The target was a DUF922 domain-containing protein from Pseudomonadota.

Target sequence: MMMNMLLIAGLALGGAVASDGALEHRVQLDHHSGPVAVRYSADVGVAHKQIGAVTTGGRPSTLRCVWSANVTIHREARGSSGTTLARSAGRDGVIEGSRPGWCSANRAAIAQEVAARRDAVRDHLQAVVQEDHGQLRRELDGLHSETRTG

Starting binder sequence: LTAREFKRRARRLARRIARELGARDYDSDPFFYEDDDYYYFDFYLYFYDDDGRRRFDGYYARARR

Predicted starting complex, target first:
């Protein structure tokens, strides 16, 4: 019975649905406390704002749904001594746009538009990764003994 | 590693990060907790970039007792 379910599950994967490695990045960094395994990932949230007015009397409606995609980059660093360091760095408005009409009528279309702009999220992730290297070293130095003040 | 030494290191780190990012000092006060094996802290910084966009940075660490 369960063997038939496994075969069906294998066919249901479709390959392209699984993971998007472009929204995750792994690296290992050297530190005097030992090697540090680091994983970055990106989460996307969308904010909407309804503007404009419903019209009567023959004038066109001015309704627009203004939206922004806000990205949070998560970093988890695991040191060899059992130390774990995490950071969550958020930025509003990595992607912005608008659509005519009600936000409620546009939610699916906006979600598809954000998904289609995955390159902007990936580029932001890469920029944060490049900038985070120095910050992570400062965190590691701060939590291990600091012997260089003299 | 004692809880007092861990807290001192964490507070110093938090204040340095806040200064570098231009966050307000009260944003850098870490929350501490511990279990049998580990000391933990977390804290969050809120600030504005040059465009006036709101940014945040959250930090978490775990270190063995």
């Amino acid at each position: 019975m369960m063997m038939n379910m496994l075969l069906i599950a294998g066919l249901a994967l479709g390959g392209a649905v699984a993971s998007d490695g472009a929204l995750e990045h792994r690296v290992q960094l050297d530190h005097h406390s030992g090697p540090v395994a680091v994983r970055y990932s990106a989460d996307v949230g969308v904010a909407h704002k309804q503007i404009g007015a419903v019209t009567t009397g023959g004038r066109p409606s001015t309704l627009r749904c203004v939206w922004s995609a806000n990205v949070t980059i998560h970093r988890e660093a695991r040191g060899s001594s059992g130390t774990t360091l995490a950071r969550s760095a958020g930025r509003d408005g990595v992607i912005e746009g608008s659509r005519p009409g009600w936000c409620s009528a546009n939610r699916a279309a906006i979600a598809q538009e954000v998904a289609a702009r995955r390159d902007a999220v990936r580029d932001h992730l890469q920029a944060v990764v490049q900038e985070d290297h120095g910050q992570l070293r400062r965190e590691l130095d701060g939590l291990h003994s600091e012997t260089r003040t003299g | 590693l004692t809880a007092r030494e861990f807290k001192r290191r964490a507070r110093r780190l938090a204040r340095r990060i806040a200064r570098e990012l231009g966050a307000r000092d009260y944003d850098s006060d870490p929350f501490f907790y511990e279990d049998d094996d580990y000391y933990y802290f977390d804290f969050y910084l809120y600030f504005y970039d040059d465009d006036g966009r709101r940014r945040f940075d959250g930090y978490y660490a775990r270190a063995r007792r």

All structures and binding changes here were computed, and none was measured.

The first design made three replacements in the binder's third strand: phenylalanine 56 to tyrosine, aspartate 57 to glutamate and tyrosine 60 to phenylalanine. Phe56 had touched the target's Ser88 and Gly90, Asp57 had formed a salt bridge with its Arg87, and Tyr60 had rested on its Ala86. Together the replacements raised predicted affinity, and this became the working design. Tyr56 added a hydrogen bond to the target's Thr72, while Glu57 kept the bridge and reached Ala89. Either may have helped, and backbone pairing with the target's strand survived.

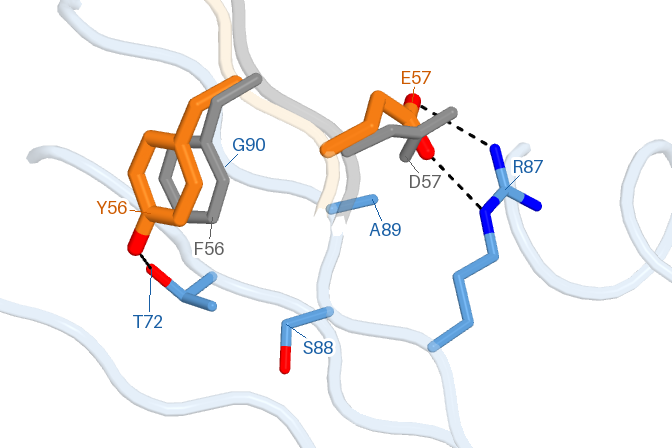
Phenylalanine 56 to tyrosine and aspartate 57 to glutamate near target Thr72, Arg87 and Gly90, with old side chains gray, new ones orange and target residues blue. Throughout, dashed lines are the polar contacts of just the one model drawn; only those that persist from model to model count as bonds in the text.

Next came arginine 16 to glutamine, in the helix grazing the target's Arg138, and glutamate 57 to arginine, at the Arg87 bridge. These left the binder no more or less sticky in the model and were not kept. Arg57 lay against the target's Arg87 and Ala89 despite the like charge, suggesting that the bridge was dispensable.

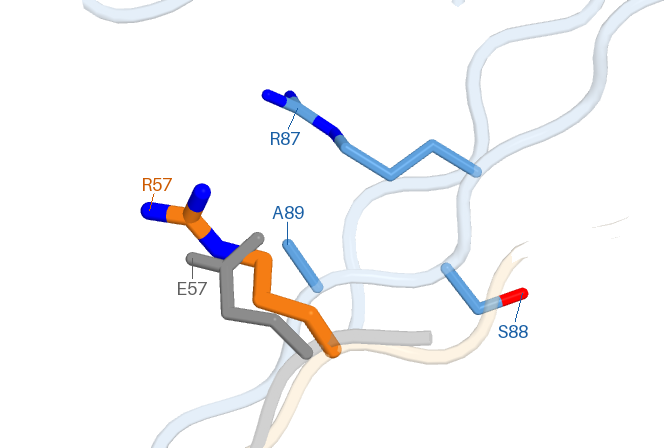
Glutamate 57 to arginine near target Arg87 and Ala89.

Another design combined glutamate 5 to isoleucine, isoleucine 17 to methionine and arginine 62 to methionine. Glu5 had been near the target's Glu146, Ile17 on Gln135, and Arg62 hydrogen-bonded to the Gly82 and Thr84 backbones. The variant was predicted to bind far more weakly than the working design. Met17 added contact with the target's Glu139, but Met62 lost the Gly82 bond, one possible cause.

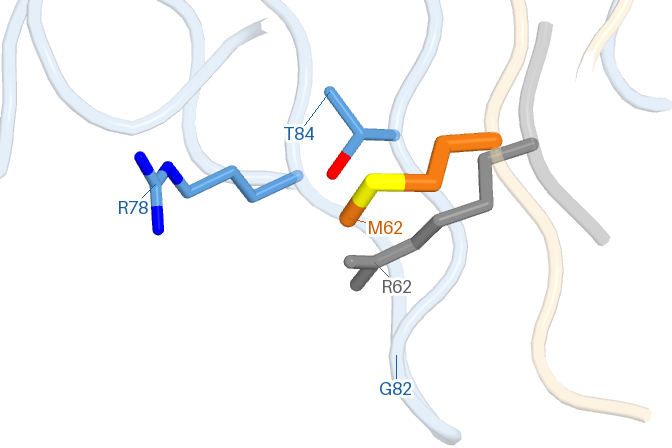
Arginine 62 to methionine near target Gly82 and Thr84.

Aspartate 42 to glutamate and tyrosine 44 to asparagine changed second-strand residues with no steady target contact. The computed outcome was positive for binding, and both entered the working design. Neither new residue made steady contact either. The binder's Arg62 regained a hydrogen bond to the target's Thr84, but the contacts offered no clear explanation.

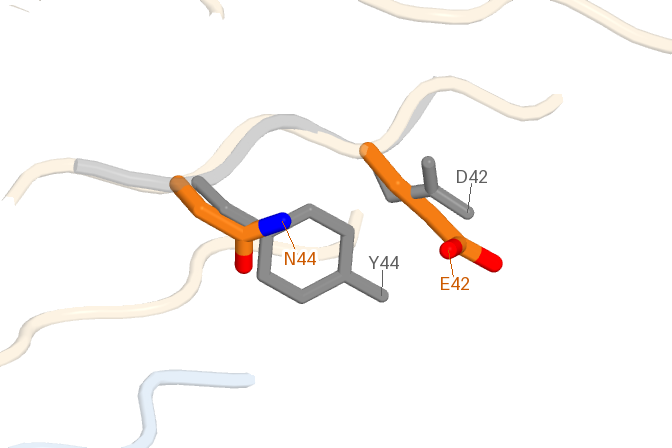
Aspartate 42 to glutamate and tyrosine 44 to asparagine, with no target residue close enough to draw.

Leucine 13 to isoleucine was paired with tyrosine 59 to leucine. Leu13 had touched the target's Glu139, while Tyr59 had hydrogen-bonded to Arg87 and lain against Gln135 and Glu139. The pair lowered predicted affinity and was dropped. Ile13 reached the target's Leu143, but Leu59 only brushed its neighbours. Being shorter and lacking a hydroxyl, it probably bridged the target's strand and helix poorly.

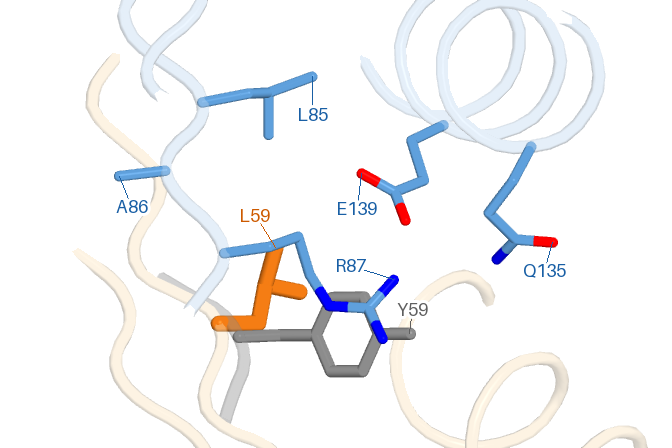
Tyrosine 59 to leucine near target Arg87, Gln135 and Glu139.

Leucine 1 to methionine altered the binder's first residue, which had no steady target contact. It rendered the binder much less sticky in the model. Met1 also stayed clear of the target, and the contacts did not explain the loss.

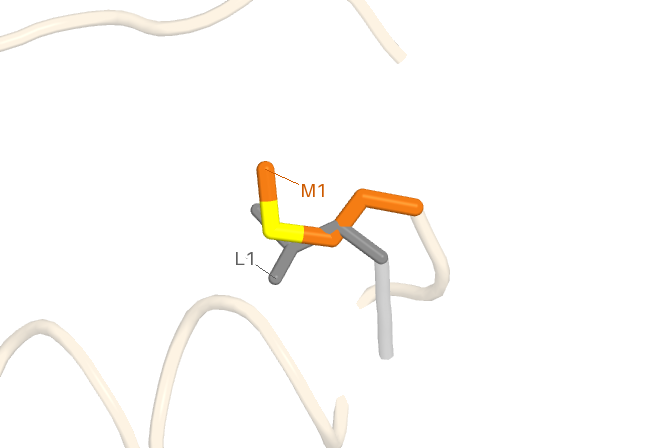
Leucine 1 to methionine, with no target residue close enough to draw.

Leucine 13 to isoleucine and tyrosine 59 to leucine returned with arginine 53 to lysine, where Arg53 had leaned on the target's Arg91. Against the working design, weaker binding was predicted. Lys53 only skimmed the target's Asp92 and Gly93. Ile13 reached Gly142 and Leu143, but Leu59 again lacked the Arg87 hydrogen bond, a plausible cost.

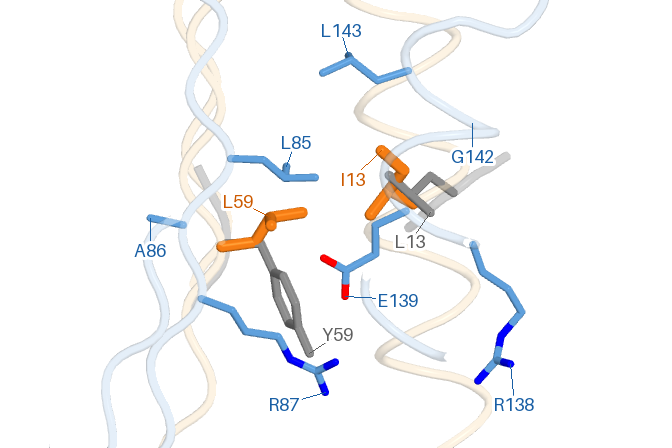
Tyrosine 59 to leucine and leucine 13 to isoleucine near target Arg87, Glu139 and Leu143.

The next design carried glutamate 20 to alanine, glutamate 57 to asparagine and tyrosine 59 to arginine. The glutamates had formed salt bridges with the target's Arg138 and Arg87, respectively, and Tyr59 had also bonded to Arg87. The computed outcome was strongly negative for binding, with no reliable placement of the binder. Removing acids and adding a positive charge beside target arginines may have been jointly responsible.

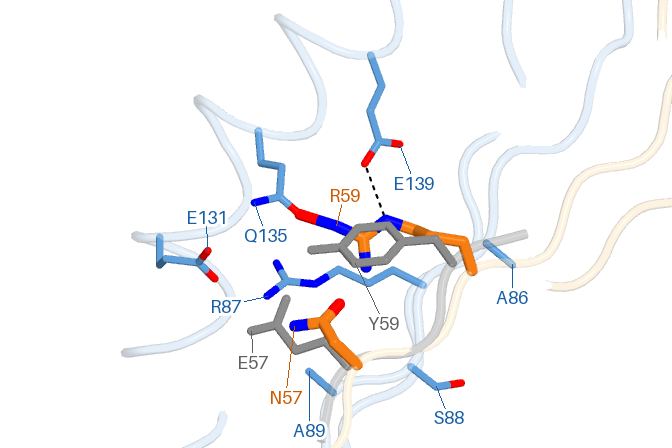
Tyrosine 59 to arginine and glutamate 57 to asparagine near target Arg87 and Glu139.

Arginine 55 to methionine changed a third-strand residue lying against the target's Arg91 and near its Arg87. The replacement sharply lowered predicted affinity, and the model could not settle on a bound arrangement. Relieving like charges might have seemed helpful, so the earlier contacts did not explain this.

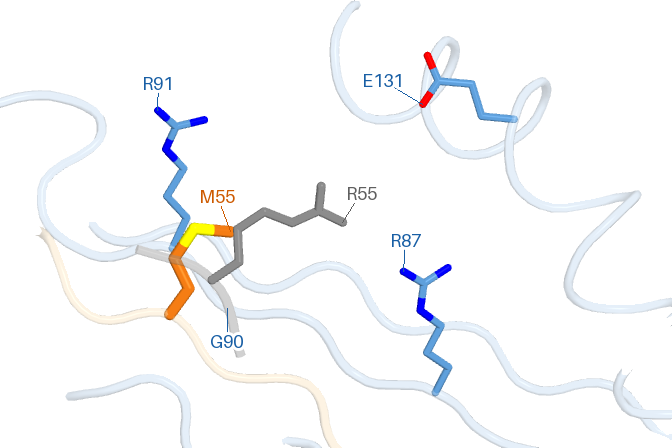
Arginine 55 to methionine near target Arg87 and Arg91.

Arginine 24 to aspartate, in a loop without steady target contact, accompanied tyrosine 59 to leucine, beside the target's Arg87. The binder became far less sticky in the model, and its position was uncertain. The drop exceeded those of earlier Leu59 designs, so the loop's charge reversal may have added harm.

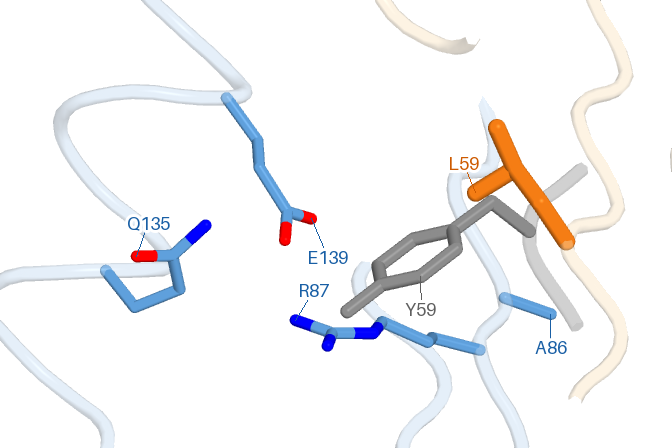
Tyrosine 59 to leucine near target Arg87 and Gln135.

Alanine 61 to arginine and arginine 64 to lysine followed, late in the third strand. Ala61 had lightly touched the target's Thr84, Leu85 and Leu143, and Arg64 its Ser81. The variant was predicted to bind much more weakly than the working design, with no dependable complex. A long, charged residue may have fitted badly beside those leucines, though it was not tested alone.

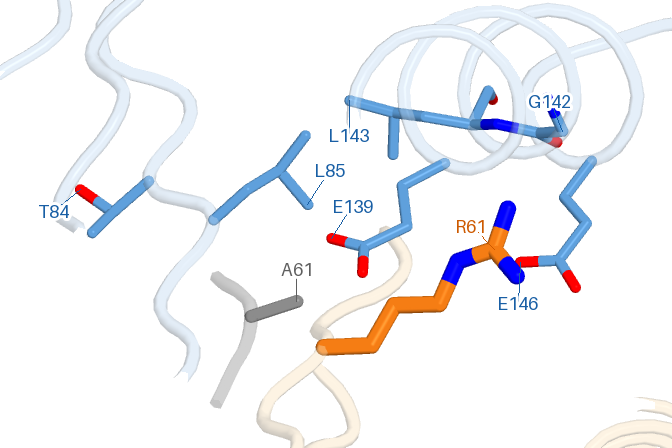
Alanine 61 to arginine near target Leu85 and Leu143.

Glutamate 57 to valine and tyrosine 59 to phenylalanine changed the residues bonded to the target's Arg87. The computed outcome was negative for binding. Both new side chains still touched Arg87, but neither could bond to it. Since position 57 had tolerated arginine, the missing tyrosine hydroxyl seemed the likelier cause.

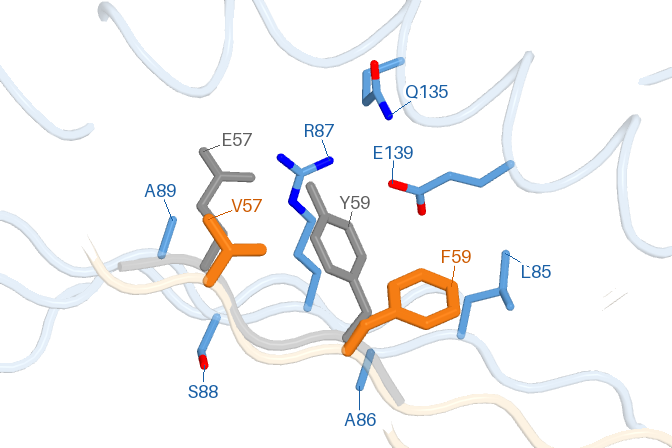
Tyrosine 59 to phenylalanine and glutamate 57 to valine near target Leu85, Arg87 and Ala89.

Leucine 13 to isoleucine was then made alone, where Leu13 had touched the target's Glu139. It raised predicted affinity and joined the working design. Ile13 settled against the target's Gly142 and Leu143, a nonpolar patch that probably suited its branched shape. This also implicated Leu59 in the earlier loss with that pair.

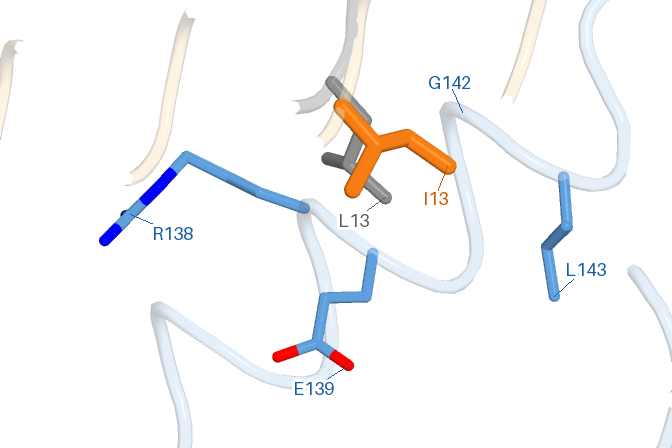
Leucine 13 to isoleucine near target Glu139, Gly142 and Leu143.

Arginine 62 to phenylalanine changed the residue hydrogen-bonded to the target's Gly82 and Thr84 backbones. It rendered the binder far less sticky in the model, leaving no trustworthy placement. Like methionine, phenylalanine has no side-chain hydrogen-bond donor, so this site probably favored a polar group.

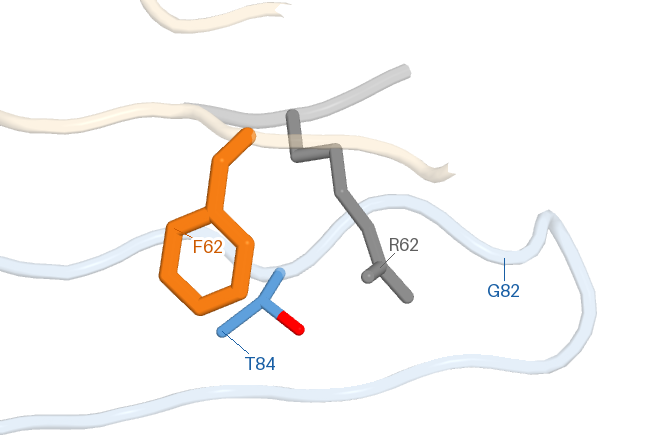
Arginine 62 to phenylalanine near target Gly82 and Thr84.

Aspartate 29 to serine, in a loop with no steady target contact, came with tyrosine 59 to leucine, where Tyr59 had touched the target's Arg87 and Glu139. The variant was expected to bind more weakly than the working design. Ser29 made no steady contact. Leu59 touched Arg87 without a hydrogen bond, and the binder's Ile17 shifted off the target's helix, probably loosening that side.

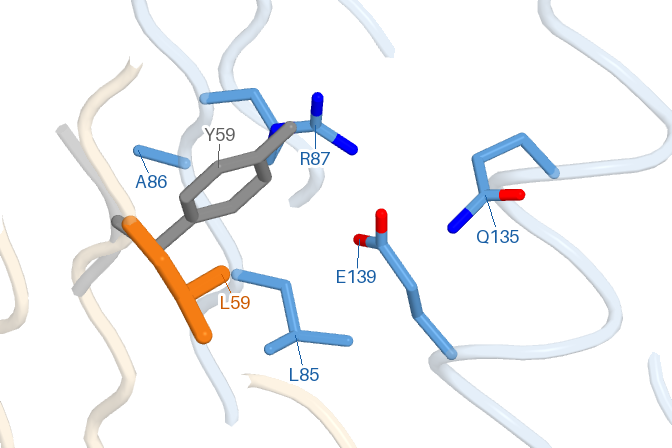
Tyrosine 59 to leucine near target Arg87 and Glu139.

Alanine 63 to leucine enlarged a third-strand residue with no steady target contact. The computed outcome was negative for binding. Leu63 reached the target's Thr83 and Leu143, but the binder's Arg9 lost its bond to Ser145 and Ile17 left Gln135. The added bulk may have nudged the helix away.

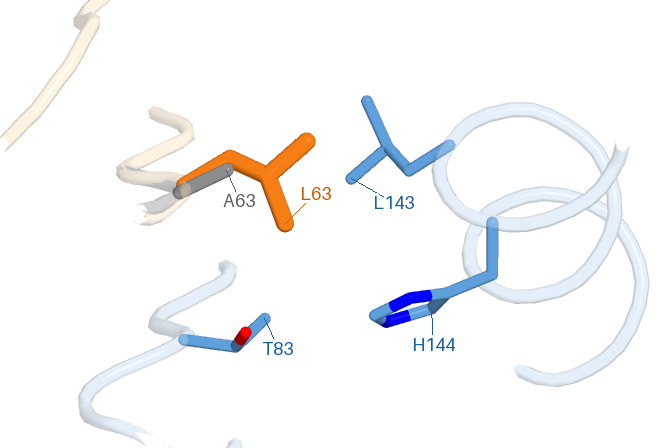
Alanine 63 to leucine near target Thr83 and Leu143.

Alanine 18 to isoleucine was combined with arginine 53 to lysine and tyrosine 59 to leucine. Ala18 had made no steady contact, Arg53 had bonded to the target's Gly93 and Glu96, and Tyr59 to its Arg87. The set lowered predicted affinity and was dropped. Ile18 stayed clear, Lys53 kept only the Glu96 salt bridge, and Leu59 again lost the hydrogen bond, probably part of the cost.

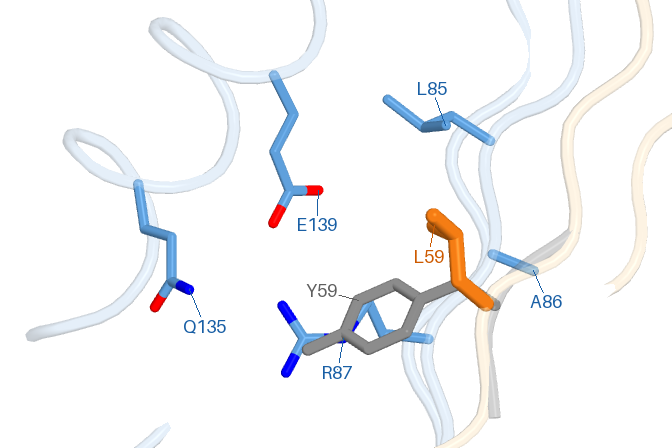
Tyrosine 59 to leucine near target Arg87, Gln135 and Glu139.

The best design overall carried Ile13, Glu42, Asn44, Tyr56, Glu57 and Phe60. It had a confidently modelled interface and was predicted to bind far better than the start.

Final binder sequence: LTAREFKRRARRIARRIARELGARDYDSDPFFYEDDDYYYFEFNLYFYDDDGRRRYEGYFARARR

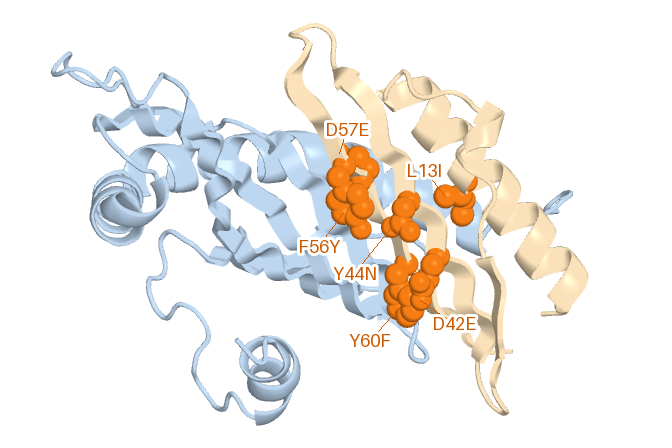
The final complex, with the target pale blue, the binder pale orange and side chains differing from the start as orange spheres.

The predictions favored a binder strand pairing through positions 54, 56, 58, 60 and 62 with the target's backbone from Asp92 to Thr84. Along it, they favored tyrosine at 59 to bond with the target's Arg87 and reach Glu139, and arginine at 62 and, for unclear reasons, at 55. Aromatic residues at 56 and 60 lay against the target's strand, and Arg53 and Arg54 met its Glu96 and Asp92. Glutamate suited position 57, though its charge seemed optional.

In the binder's helix, the predictions favored isoleucine at 13 against the target's Gly142 and Leu143. It was supported by Arg9 bonding to the backbone of Leu143 and Ser145, Ile17 on Gln135 and Glu139, and Glu20 paired with Arg138. They disfavored giving up Tyr59, nonpolar residues at 55 or 62, and extra bulk at 63 and probably 61. Even positions away from the target, such as 1, were not safely interchangeable.